Mutations in a minibinder against a SWIM-type domain-containing protein

The target was a SWIM-type domain-containing protein from Natrialbaceae.

Target sequence: MAAAESAHDPTAGIDEATLTRDRRGAEQPMGIWRIAERLWGVGSGSGSEYSEYVVDLRAGRCTCDDWMHRGKPGSGQIARCKHSARVLMALGRIRPPADADVDRALEAQRTRWSQ

Starting binder sequence: QKEKHEELLFNFLLFARHGFPGRLDEMRKKALKIFREHKNDTEVVKKAALEMLEEYKKEFGENPEVDELIKFAKSV

All structures and binding outcomes described here were predicted by computation, and none was measured experimentally.

1. For the binder mutant R17S+E54L, predicted binding was about unchanged relative to the starting sequence, which remained the working design. R17, on helix 1, had hydrogen-bonded to target S51 and rested against Y53 and T63, whereas the short serine only grazed T63. Position 54, on helix 3, made no lasting contact in either form. Binder E6 gained a hydrogen bond to the backbone of target E37, which may have offset the loss.

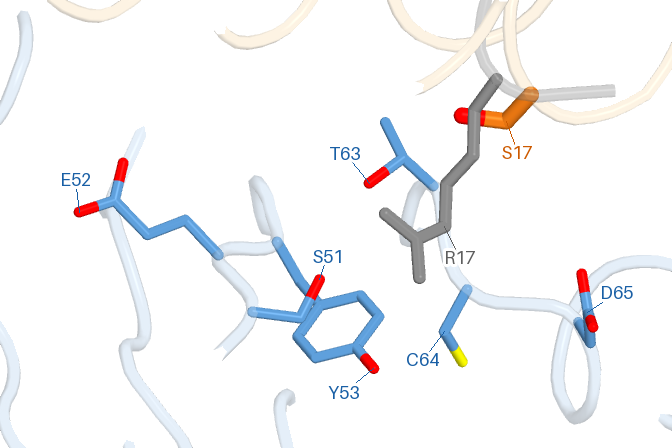
R17S, with the old side chain in gray, the new one in orange, and target S51, E52, Y53, T63, C64 and D65 in blue. The close-ups each come from a single predicted structure, whose polar contacts are dashed; the text counts only contacts that most of the models share.

2. E7W was predicted to disfavor complex formation and was not kept. On helix 1, E7 had formed a salt bridge with target R61, despite lying near the similarly charged D56. The mutant could not be placed reliably on the target, so either the lost charge or the bulk of tryptophan might have been responsible.

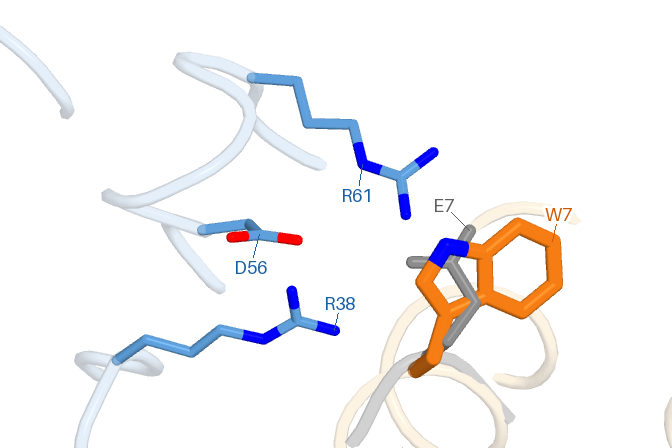
E7W beside target R38, D56 and R61.

3. With E6M+R36N in place, predicted binding fell, and the pair was dropped. E6, on helix 1, had lain against target A36 and L39, near E37, while R36, on helix 2, had only brushed target E52. No dependable model of the complex emerged. The closer involvement of E6 made its replacement the likelier cause, but the mutations were not separated.

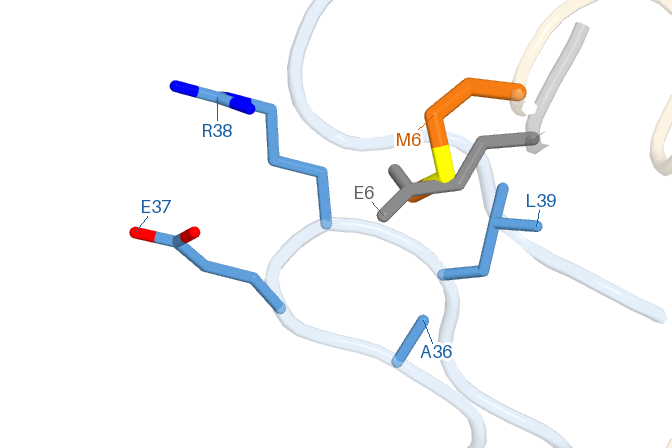
E6M beside target A36, E37, R38 and L39.

4. H18N weakened predicted binding relative to the working design and was set aside. The histidine, on helix 1, had hydrogen-bonded to target D65 and the backbone of T63 while packing against D65 and M68. The mutant's placement was uncertain. Asparagine can also form hydrogen bonds, but it may have lacked the reach and packing surface of the ring.

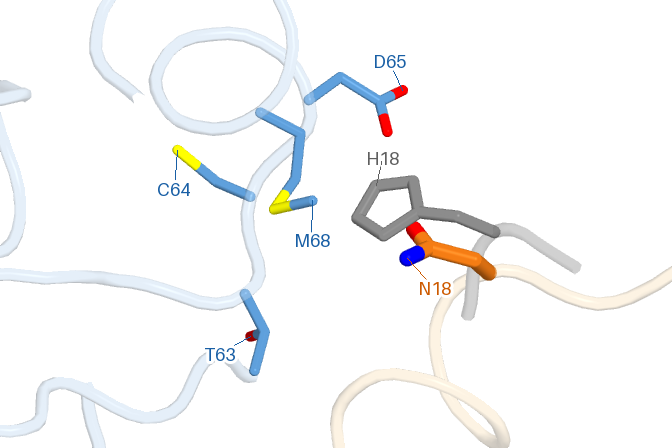
H18N beside target T63, C64, D65 and M68.

5. L9A+F10A was computed to disfavor complex formation strongly and was discarded. On helix 1, L9 had touched target L39, and F10 had covered a patch formed by target V54, D56, R61, C62 and T63. With both cut back to methyl groups, no reliable bound arrangement was found. Lost nonpolar packing was the probable cause, although the share of each mutation was unknown.

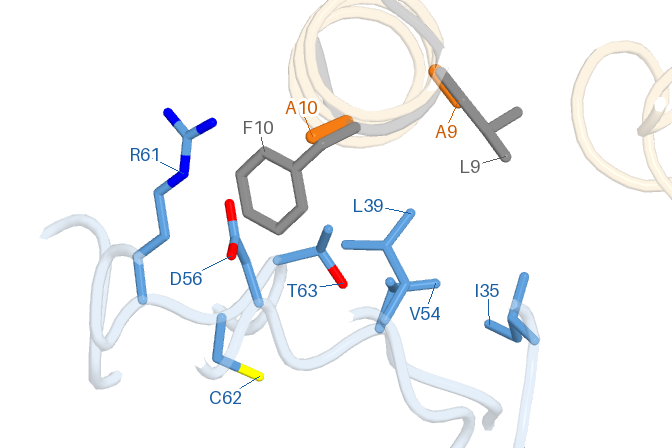
L9A+F10A laid onto the earlier design's pose, with target I35, L39, V54, D56, R61, C62 and T63.

6. With F10E in place, predicted binding fell sharply, so phenylalanine stayed. Again the complex could not be modelled with confidence, but this mutant isolated binder position 10. Glutamate presumably gave up the broad packing of the ring and brought a negative charge, costly to bury, close to target D56.

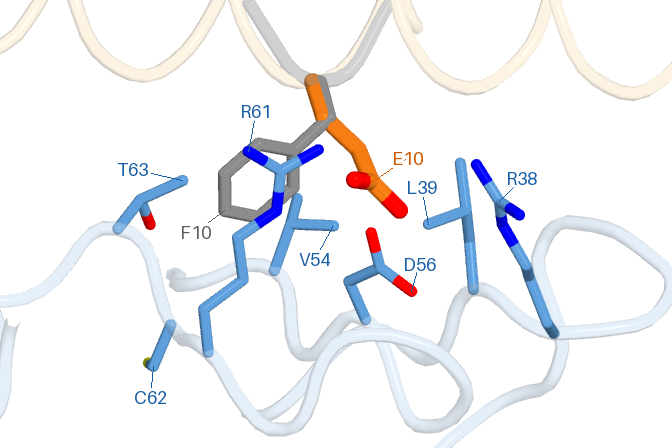
F10E laid onto the earlier design's pose, with target R38, L39, V54, D56, R61, C62 and T63.

7. L14N+L32M improved predicted binding, and this mutant became the working design. On helix 1, L14 had contacted target T63 and M68; asparagine retained only T63. On helix 2, methionine just reached target E52, where leucine had made no consistent contact. Binder E6 also gained a hydrogen bond to the backbone of target E37. These small shifts did not clearly explain the gain or assign it to either mutation.

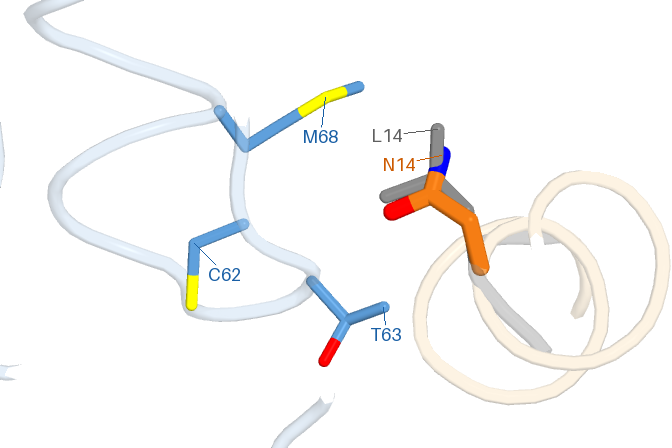
L14N beside target C62, T63 and M68.

8. E3K+N14E was predicted to disfavor complex formation strongly and was not carried forward. E3, on helix 1, had packed against target R58 and formed a salt bridge with it; lysine instead set a positive charge beside that arginine. At binder position 14, glutamate left target T63 for M68 and paired with K72. Repulsion from R58 plausibly outweighed the new salt bridge, though E14 may have carried its own cost.

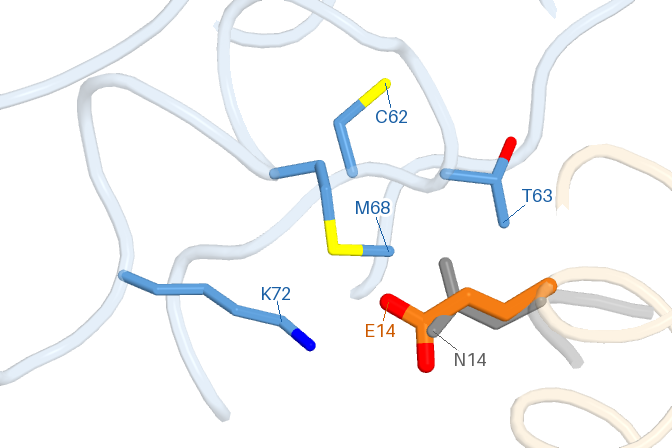
N14E beside target C62, T63, M68 and K72.

9. With Q1S+L13A in place, predicted binding rose, and both mutations entered the working design. The binder's first residue had no persistent contact before or after. On helix 1, L13 had only skimmed target V54, yet the smaller alanine packed against it. Binder F35 also gained contact with target V54, and binder K39 with target I35. Removing bulk may have let the surfaces settle closer, although L13A was not tested alone.

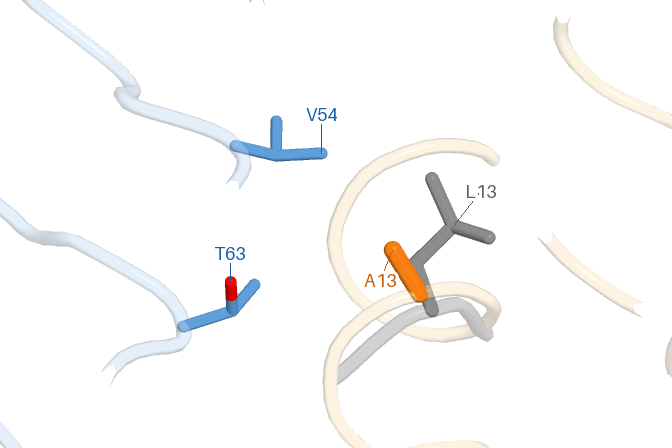
L13A beside target V54 and T63.

10. F10W left predicted binding about unchanged relative to the working design and was not adopted. Tryptophan covered the same target residues as phenylalanine: V54, D56, R61, C62 and T63. Elsewhere, binder M32 gained contact with target V54, and binder E6 lost contact with target L39. Set beside the alanine and glutamate mutants, this suggested that the patch suited an aromatic ring but did not reward a larger one.

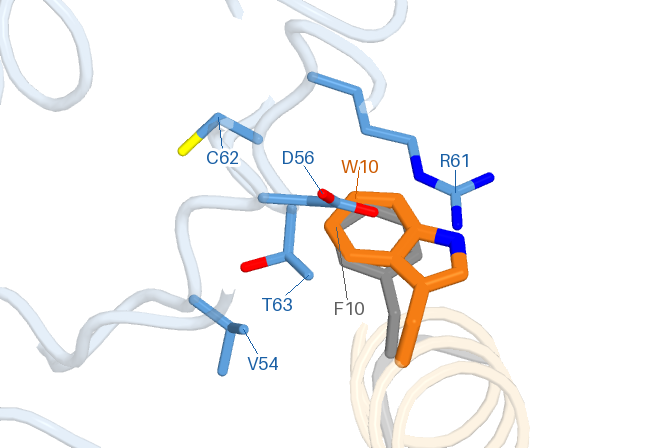
F10W beside target V54, D56, R61, C62 and T63.

11. E6R disfavored complex formation in the prediction, and glutamate was retained. E6 had packed against target A36 and L39 and hydrogen-bonded to the backbone of E37, despite their like charges. Arginine kept A36 and formed a salt bridge with E37, but lost L39 and the backbone bond and approached the positive target R58. Binder F10 also lost contact with target V54. Matching one neighboring charge apparently did not repay these losses.

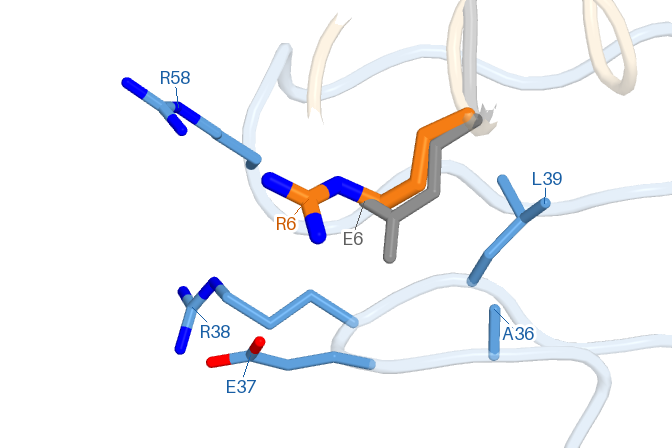
E6R beside target A36, E37, R38, L39 and R58.

12. With H18F+M27E in place, predicted binding fell, and neither mutation was kept. Phenylalanine lay against target T63, D65 and M68 but could not reproduce the histidine's hydrogen bond to the T63 backbone. Binder R17 took up that backbone and paired with target D65, releasing S51. Position 27, on helix 2, had no stable contact either way. Together with H18N, this suggested that position 18 needed both a ring and a polar group, though M27E may have contributed.

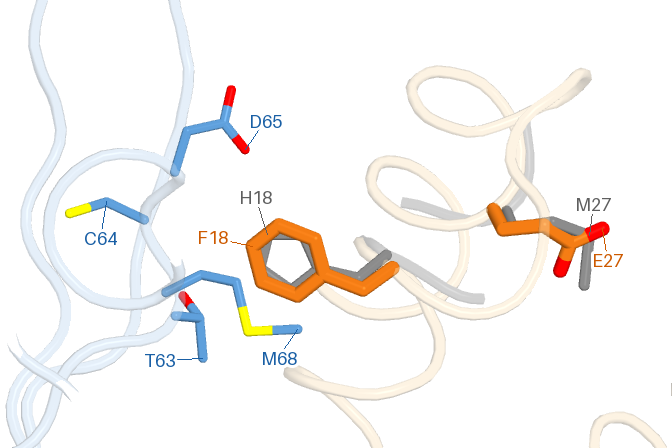
H18F+M27E, shown with target T63, C64, D65 and M68.

13. E3R+N14V weakened predicted binding relative to the working design and was dropped. Arginine replaced the salt bridge to target R58 with a like-charge encounter, while valine touched target T63 as asparagine had. Binder E6 gained a salt bridge to target R58 and a hydrogen bond to the R38 backbone, and binder F10 reached target L39. Repulsion at position 3 was again a reasonable explanation, but position 14 had again changed with it.

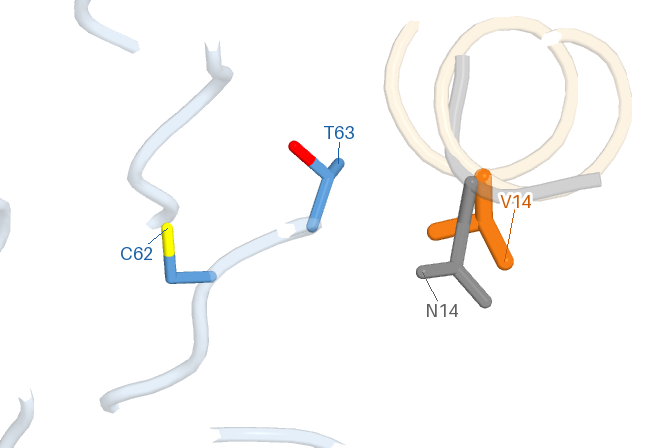
N14V beside target C62 and T63.

14. D25K+V45I was predicted to favor complex formation and joined the working design. Neither position 25, on helix 2, nor position 45, on helix 3, held a steady target contact before or after. Binder R17 gained a salt bridge with target D65 while losing its hydrogen bond to S51 and its packing against T63. The contacts did not explain the improvement.

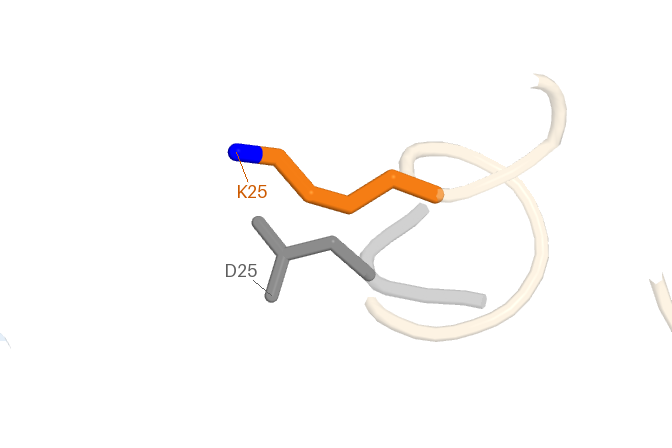
D25K, with the old binder laid onto the new pose and no target residue near enough to be drawn.

15. With N11M in place, predicted binding stayed roughly level, and the working design kept asparagine. N11, on helix 1, had made only glancing contact with target R61, and methionine found no regular partner. The position seemed peripheral, so added hydrophobic surface had little to pack against.

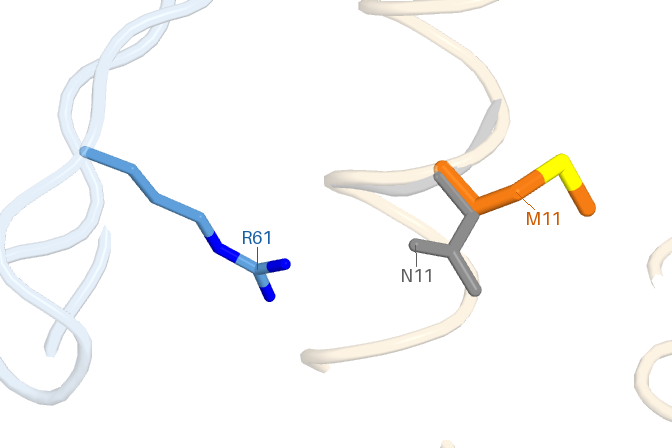
N11M beside target R61.

16. F35I improved predicted binding relative to the working design and was carried forward. On helix 2, phenylalanine had contacted target I35 and V54, whereas isoleucine lay against target W33 and I35. Binder R17 gave up its salt bridge with target D65, hydrogen-bonded to S51 and Y53, and packed against T63 again. The smaller, branched side chain may have fitted this nonpolar strand surface better and allowed helix 1 to adjust.

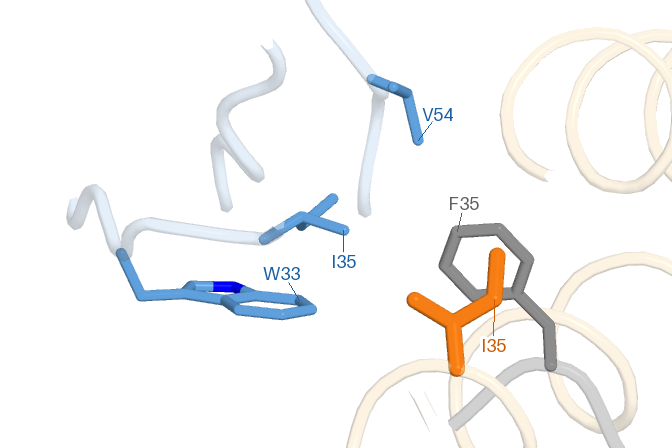
Binder mutation F35I beside target W33, I35 and V54.

17. E7Y+R28Q was predicted to leave complex formation largely unaffected and was not adopted. Tyrosine lost the salt bridge to target R61 but also removed the like charge near D56, and it lightly touched both residues and R58. On helix 2, position 28 exchanged a hydrogen bond to target S51 for one to the E52 backbone. Binder R17 left target S51 and Y53 for D65. Gains and losses may have balanced, so the E7 salt bridge appeared dispensable in this setting.

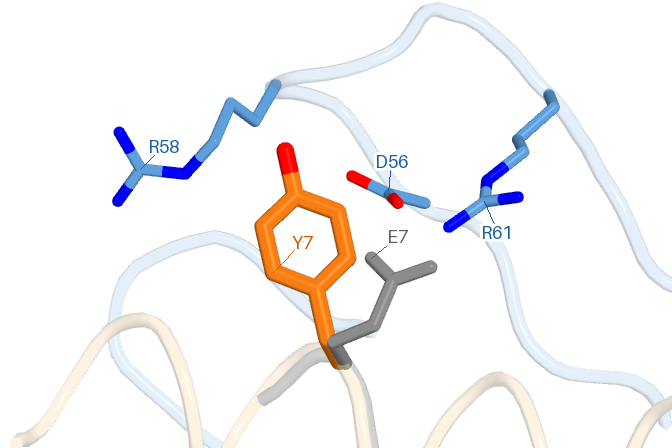
E7Y beside target D56, R58 and R61.

The best design of the series was mutant 16, which carried Q1S+L13A+L14N+D25K+L32M+F35I+V45I. Its predicted binding was far better than that of the starting binder, and its interface was modelled with confidence.

Final binder sequence: SKEKHEELLFNFANFARHGFPGRLKEMRKKAMKIIREHKNDTEVIKKAALEMLEEYKKEFGENPEVDELIKFAKSV

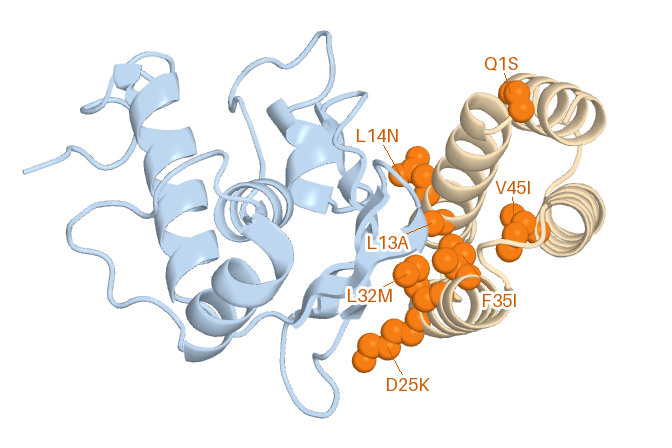
The whole final complex, with the target in pale blue, the binder in pale orange, and side chains that differ from the start as orange spheres.

The predictions favored a binder whose helix 1 placed an aromatic residue at position 10, over target V54, D56 and R61 to T63, and histidine at 18, against the T63 backbone, D65 and M68. They favored glutamate at binder position 6, which in the final model hydrogen-bonded to the backbone of target E37 and R38 and paired with R58. On helix 2, isoleucine was preferred to phenylalanine at position 35, facing target W33 and I35. Binder L9, a small A13, N14 and M32 were also favored, though only on the evidence of paired mutations. Binder R17 changed partners readily and seemed less important than its contacts implied.

The changes to avoid, by these predictions, were loss of the ring at binder position 10, arginine at 6, tryptophan at 7 and asparagine at 18. Paired mutants also argued, less directly, against methionine at 6, phenylalanine at 18, and a positive charge at 3, next to target R58.